Scientist: The target is a YdhG-like domain-containing protein from Bacteroidota, with the sequence: MKPAENYILQQPEPYKTILLQLQVLIENTFQEIELKYKYRIPFYYYKGKPFCYLNASHKRQFVDVGIVKGGEIQIHKECLVTEKRKKMASLRYKTIEDIKAEILIEVLKNAASFY

The starting nanobody, numbered sequentially along its chain, is: QVQLVESGGGLVQPGGSLRLSCAASGFNIEEYSMNWVRQPPGKGLEWVSGITAIMDDTTYADSVEGRFTIIRDNDKKMVYLQMTSLKTEDTAVYYCAKDKRMGFNDGRDIDNLESEGQGTQVTVSS

Predicted complex (target, then binder):
Amino acid sequence: MKPAENYILQQPEPYKTILLQLQVLIENTFQEIELKYKYRIPFYYYKGKPFCYLNASHKRQFVDVGIVKGGEIQIHKECLVTEKRKKMASLRYKTIEDIKAEILIEVLKNAASFY
Amino acid sequence: QVQLVESGGGLVQPGGSLRLSCAASGFNIEEYSMNWVRQPPGKGLEWVSGITAIMDDTTYADSVEGRFTIIRDNDKKMVYLQMTSLKTEDTAVYYCAKDKRMGFNDGRDIDNLESEGQGTQVTVSS
Repeated sequence: MKPAENYILQQPEPYKTILLQLQVLIENTFQEIELKYKYRIPFYYYKGKPFCYLNASHKRQFVDVGIVKGGEIQIHKECLVTEKRKKMASLRYKTIEDIKAEILIEVLKNAASFY
Repeated sequence: QVQLVESGGGLVQPGGSLRLSCAASGFNIEEYSMNWVRQPPGKGLEWVSGITAIMDDTTYADSVEGRFTIIRDNDKKMVYLQMTSLKTEDTAVYYCAKDKRMGFNDGRDIDNLESEGQGTQVTVSS
């Protein structure tokens, strides 16, 4: 089993279900996307470069989609969390119902346009 | 074995500047979030600033934003805190801290930070 997939399958609910759904959405959207395991979390590379990561924060009780070029995104900014970060921005989901697939896909496609 | 050695503190007047240094050994600092925390006289530890392993993204406590800059030099295995426009409330012992978790973290959670050094005293006195 690949380490990133093992990470996802070992997460407690609701994080495991959220992570599996995010994996389906991301991998169905991008042809040139590769799931790696970096910093002990699933880390997607697009066109051979770091793109976004998936992290279950048990203490903060959400799944974090960290977008490497998130500071460059110009759409759906009300959904993006920076916490004063200069380069990256996040989409964060506490429950499976929080995932708005259209928004996620549009945000990630906008981020991908900078590659 | 992880070692973090702080230096560069001193006595300065309000409005002054200092640069704190942290020499790191025993681990690869580029793989961890590195942070500065401080302990004001008679108070508990408070988080000051962090720099992430991913992209060297920087964050700051509201009380220091715009005045302090965290810098990581992976080649020299050093972390710095450049402090400007110092205020009397910045008086504290400053500690360099490594996140226990490799990779991404929320440095604002000091329970996940390891500090092994003696710290370095910063005193801002008018």

Colleague: Every structure and binding outcome here is computed rather than measured.

Scientist: What's the binding outcome of Phe104 to Arg?

Colleague: No meaningful shift is predicted, so the starting design remains our template for comparison. The binder's Phe104 rests against Tyr53 on a target strand, whereas Arg only grazes the target's Asn55. New contacts elsewhere, with the target's Lys84 and Arg60, may offset the lost packing.

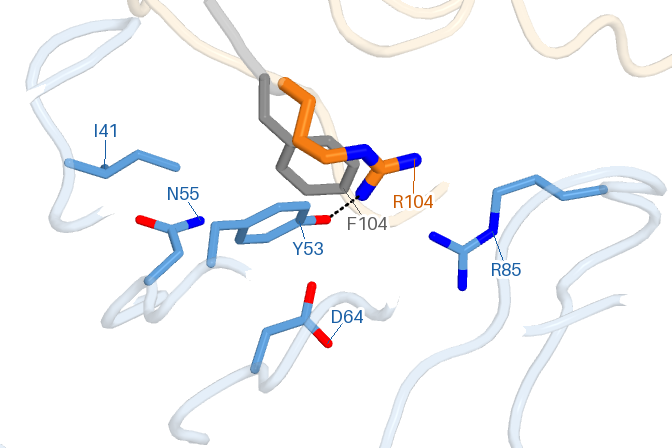
Phe104 to Arg, with the old side chain gray, the new one orange, and target Ile41, Tyr53 and Asn55 blue. Dashes in these pictures mark polar contacts in a single prediction; the discussion ignores those that don't recur across predictions.

Scientist: Is the Arg108 to Tyr mutant a stronger binder?

Colleague: Yes, it's predicted to be stronger, and it becomes the template. Arg brushes the target's Glu83 and Tyr has no steady partner, so the local contacts don't explain the gain. Elsewhere, the binder adds contacts with target Lys84, Lys86 and Arg60, and loses some packing against Lys59.

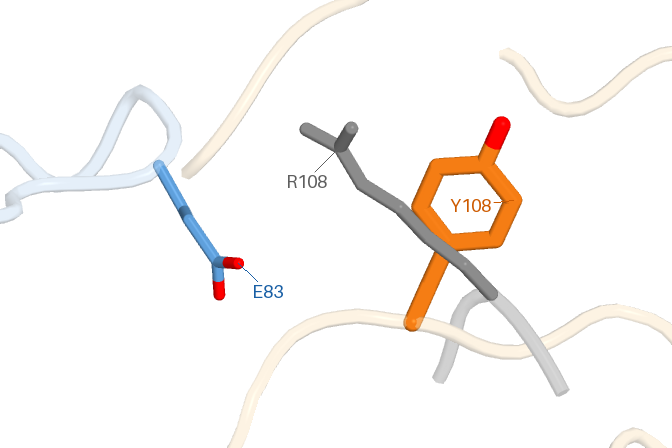
Arg108 to Tyr, beside target Glu83.

Scientist: Weaker or stronger: the binder with Asp57 to Leu?

Colleague: Far weaker in the prediction. Asp57 lies along the target loop from Arg85 to Met88, hydrogen bonding to the backbone of Lys86, Lys87 and Met88. The mutant can't be placed reliably on the target, probably because a leucine side chain cannot make those bonds.

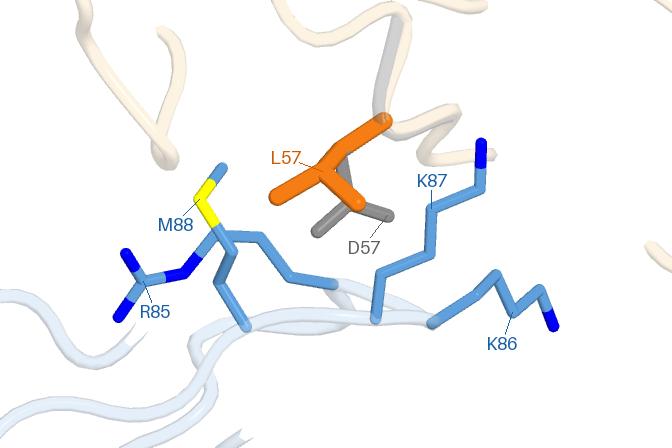
Asp57 to Leu, laid onto the template's pose, with target Arg85, Lys86, Lys87 and Met88.

Scientist: So if I introduce Met55 to Glu, does binding go down?

Colleague: No, predicted binding goes up, and this is the new template. Glu keeps Met's contact with target Val68 and its backbone hydrogen bond to Lys87, but leaves Met88. The binder's Phe104 also reaches target Asn55. A negative charge may suit the lysine-rich loop nearby, though Glu55 shows no salt bridge.

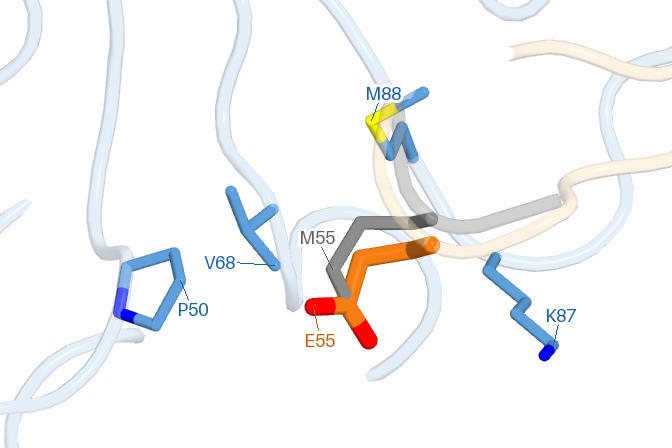
Met55 to Glu, among target Pro50, Val68, Lys87 and Met88.

Scientist: If Glu55 to Trp and Met102 to Trp both go in, is the complex more or less stable?

Colleague: Far less stable, as modelled. In the template, Glu55 meets target Val68 and Lys87, while Met102 leans on target Tyr39 and Arg40. With both tryptophans, no convincing bound arrangement emerges. Bulk is a plausible cause, but either change could be responsible.

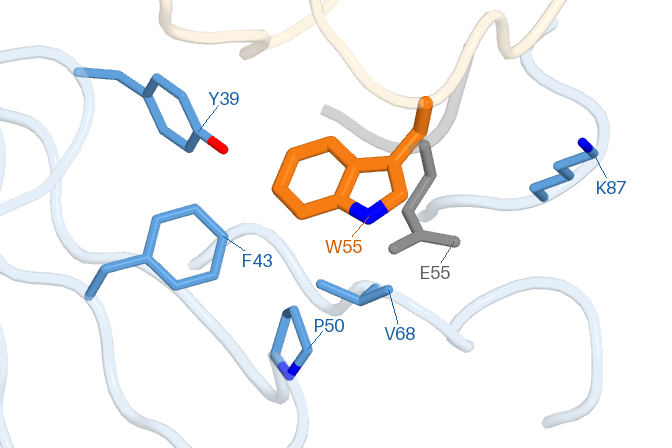
Glu55 to Trp, with target Tyr39, Phe43, Pro50, Val68 and Lys87.

Scientist: What does Ala53 to Phe do to binding?

Colleague: It brings a large predicted reduction. Both side chains sit against the target's Tyr39, but the binder loses its Tyr60 contact with target Lys86, and swaps a salt bridge to target Lys59 for a hydrogen bond. Fitting a ring where a methyl group sits may shift the whole binder.

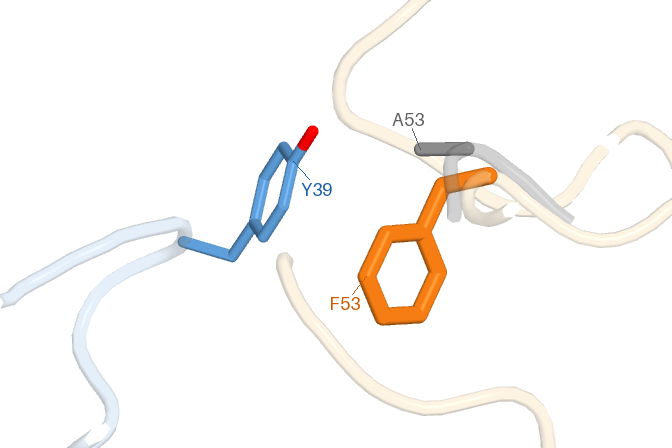
Ala53 to Phe, next to target Tyr39.

Scientist: Does Glu55 to Asp make a stronger binder?

Colleague: No, it's expected to be much weaker. Asp keeps the backbone bond to target Lys87 and settles against that residue, but lets go of Val68. Other binder residues lose packing with target Met88 and Lys86. The charge is unchanged, which suggests that Glu's extra carbon provides useful reach.

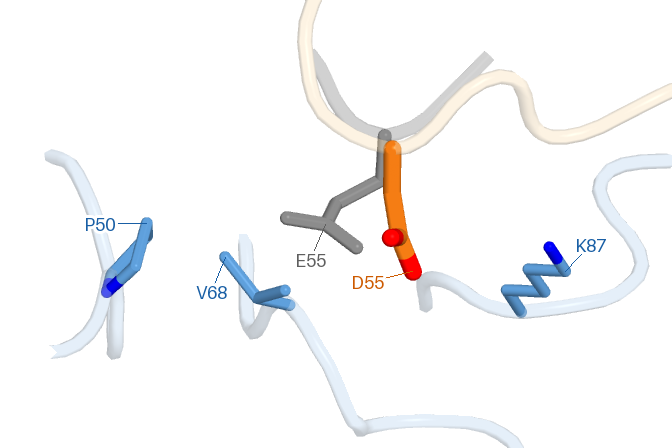
Glu55 to Asp, with target Pro50, Val68 and Lys87.

Scientist: Weaker or stronger with Glu30 to Ser?

Colleague: Neither, by prediction, so the template keeps Glu. It only skims the target's Tyr39, and Ser makes no lasting contact, so there seems little to lose at this edge of the interface.

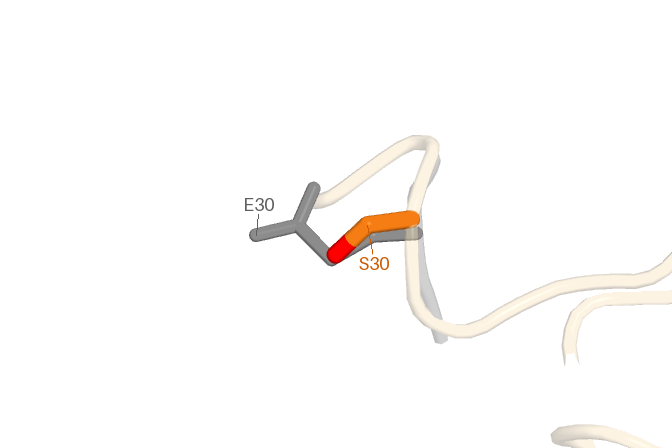
Glu30 to Ser, with no target residue near enough to draw.

Scientist: If I introduce Phe104 to Pro with Asn105 to Ser, does binding drop?

Colleague: No, computed binding rises, and both changes join the template. Pro keeps Phe's contacts with target Tyr53 and Asn55 and adds Ile41, while Ser gives up a faint touch on target Arg85. The binder's Asp106 also gains packing against target Arg60. Proline's compact ring may fit these strands and stiffen the binder loop, but the gain belongs to the pair.

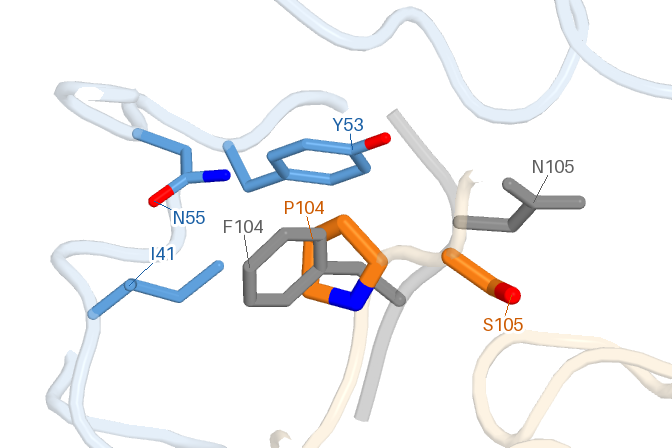
Phe104 to Pro and Asn105 to Ser, with target Ile41, Tyr53 and Asn55.

Scientist: Would Asp109 to Pro plus Asp111 to Gln make the complex more or less stable?

Colleague: About equally stable in the model, so neither is kept. Asp109's salt bridge to target Lys59 disappears, as does Asp111's light touch there, and Asp106 loses its bridge to target Arg60. A new hydrogen bond from binder Arg101 to target Asn55 may compensate, or those bridges may contribute little.

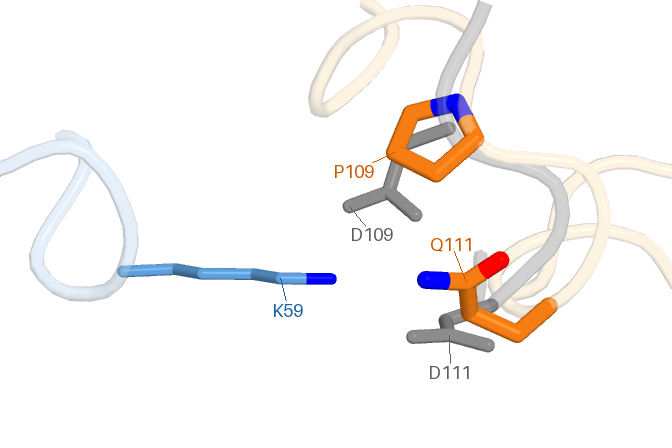
Asp109 to Pro and Asp111 to Gln, near target Lys59.

Scientist: What's the outcome of Pro104 to Asp?

Colleague: A large reduction in predicted binding. Pro covers the target's Ile41, Tyr53 and Asn55, whereas Asp hardly reaches Tyr53. A carboxylate is costly to remove from water, so it probably suits this largely hydrophobic patch poorly.

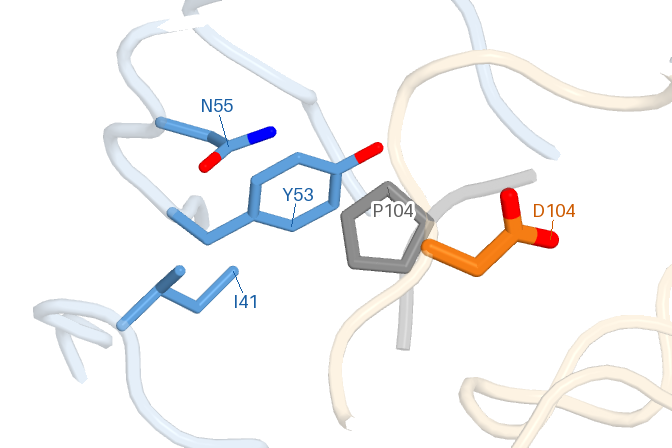
Pro104 to Asp, with target Ile41, Tyr53 and Asn55.

Scientist: Is the mutant with Asp106 to Pro and Asp109 to Met a stronger binder?

Colleague: No, it's predicted to be weaker. The salt bridges to target Arg60 and Lys59 both go. Met109 lies against Arg60 instead, and Pro106 just brushes target Glu83 and Arg85. Since an earlier mutant tolerates losing both bridges, an altered loop shape may matter more: Pro104 also slips off target Asn55.

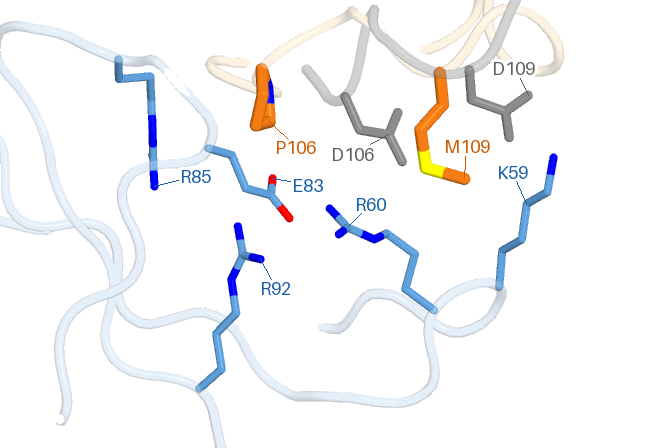
Asp106 to Pro and Asp109 to Met, with target Lys59, Arg60, Glu83 and Arg85.

Scientist: Weaker or stronger: Met102 to Glu together with Asp106 to Ile?

Colleague: Much weaker, as computed. Glu102 gains a salt bridge to target Arg40 but lacks Met's packing against Tyr39. Ile106 trades the bridge to target Arg60 for contact with Arg85. The new charge pair evidently isn't enough, though the cost can't be assigned to either change alone.

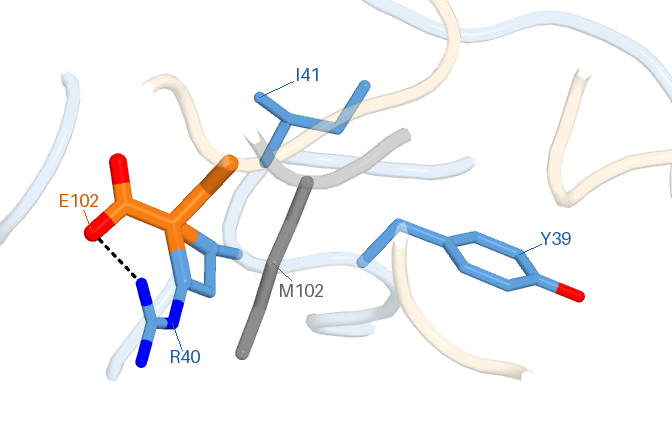
Met102 to Glu, beside target Tyr39, Arg40 and Ile41.

Scientist: So with Gly103 to Ser and Asp106 to Ser, does binding go down?

Colleague: Yes, predicted binding drops sharply. Position 103 shifts its glancing contact from target Tyr39 to Asn55, which Pro104 no longer covers. Ser106 only grazes target Arg60, with no salt bridge. Glycine permits backbone shapes that other residues resist, so the cause could be loop geometry, lost charge or both.

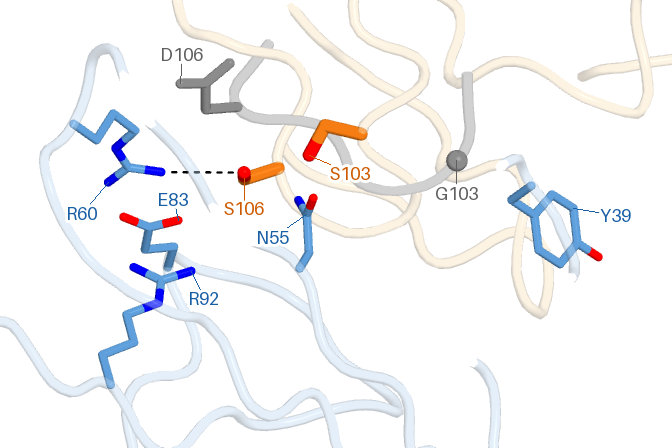
Gly103 to Ser and Asp106 to Ser, with target Tyr39, Asn55 and Arg60.

Scientist: With Pro104 to Ile, is the complex more or less stable?

Colleague: Less stable, the prediction says. Ile holds on to target Ile41 but loses Tyr53 and Asn55, and the binder's Ile54 also parts from that tyrosine. Being hydrophobic seems insufficient here. Pro and Phe both span more of the patch, so shape probably counts.

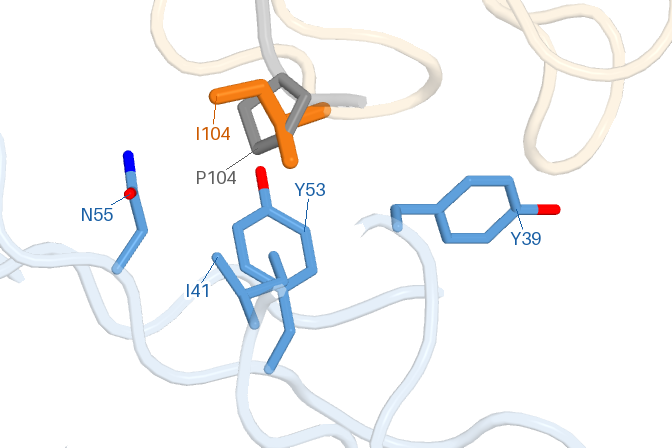
Pro104 to Ile, with target Tyr39, Ile41, Tyr53 and Asn55.

Scientist: What happens to binding with Tyr108 to Arg, restoring the starting residue?

Colleague: No real shift is predicted, and Tyr stays. In this template Tyr rests on target Glu83, while Arg rests on Lys84, perhaps an even trade. Tyrosine's earlier advantage apparently depends on the surrounding sequence.

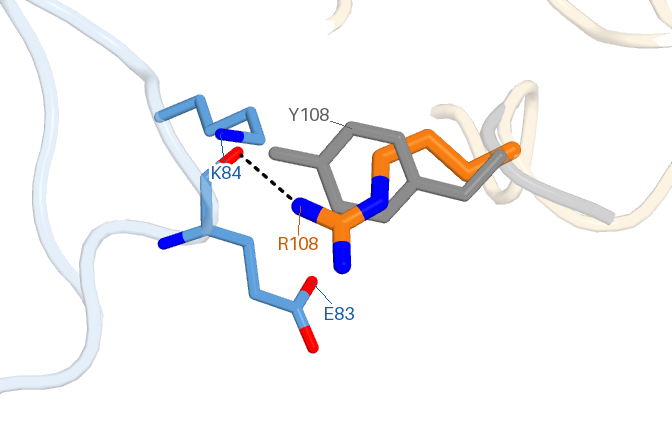
Tyr108 to Arg, near target Glu83 and Lys84.

Scientist: Is the Glu55 to Tyr mutant stronger?

Colleague: No, its modelled binding is far weaker. Tyr keeps the contacts with target Val68 and Lys87 and adds Met88. However, binder Ala53 loses target Tyr39, and binder Ile54 loses target Tyr53 and Met88. The large ring seems to gain its contact by displacing its neighbours.

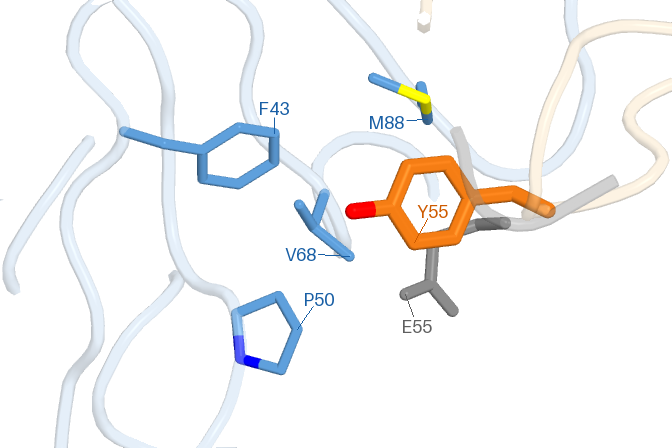
Glu55 to Tyr, among target Phe43, Pro50, Val68 and Met88.

Scientist: Weaker or stronger: Glu31 to Gln with Gly103 to Thr?

Colleague: Weaker, by prediction. Position 31 skims target Tyr39 either way. Thr103 replaces glycine's faint touch on that tyrosine with packing against target Ile41 and a hydrogen bond to Asn55, and binder Ser105 gains contacts too. But Pro104 loses target Asn55, Asp106 its bridge to target Arg60, and Tyr108 target Glu83. That suggests an unfavourable loop rearrangement, though the two changes aren't separated.

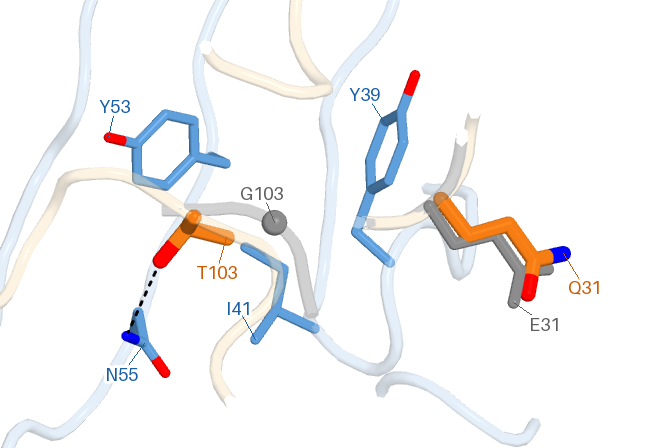
Glu31 to Gln and Gly103 to Thr, with target Tyr39, Ile41, Tyr53 and Asn55.

Scientist: Which design comes out best overall?

Colleague: The one carrying Met55 to Glu, Phe104 to Pro, Asn105 to Ser and Arg108 to Tyr. It has a confidently modelled interface and is predicted to bind far better than the start: QVQLVESGGGLVQPGGSLRLSCAASGFNIEEYSMNWVRQPPGKGLEWVSGITAIEDDTTYADSVEGRFTIIRDNDKKMVYLQMTSLKTEDTAVYYCAKDKRMGPSDGYDIDNLESEGQGTQVTVSS

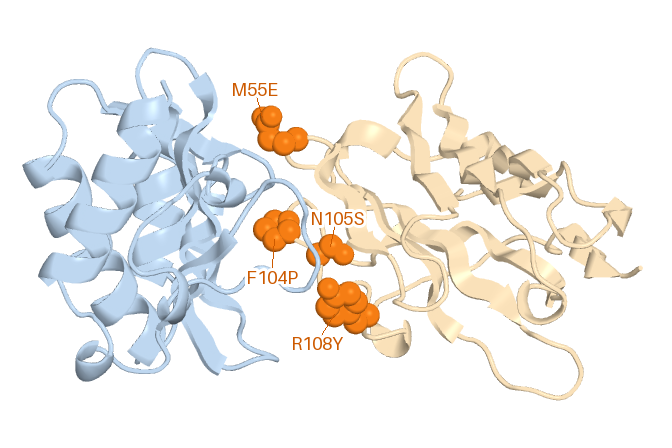
The final complex, with the target pale blue, the binder pale orange and side chains that differ from the start as orange spheres.

Scientist: So what does this target want from a binder?

Colleague: The predictions favor two gripping regions. In the first, a small Ala53 sits against target Tyr39, and a hydrophobic Ile54 contacts target Tyr39, Phe43, Tyr53 and Met88. Glu55 is long enough to reach target Val68, and Asp57 hydrogen bonds to the target backbone from Lys86 to Met88. Nearby, the binder's Asp62 and Glu65 pair with target lysines, though they, like Ile54, are never varied.

In the second, Met102 lies on target Tyr39 and Arg40, and a compact Pro104, accompanied by Ser105, covers target Ile41, Tyr53 and Asn55. Met102, Gly103 and Asp106 look worth keeping, with the caution that they are only changed in double mutants. Positions 30, 108, 109 and 111 appear more forgiving.

The predictions argue against aromatic bulk at binder positions 53 and 55, a shorter acid at 55, Leu at 57, and Asp or Ile at 104. They also caution against gaining a contact at the expense of the neighbours' packing.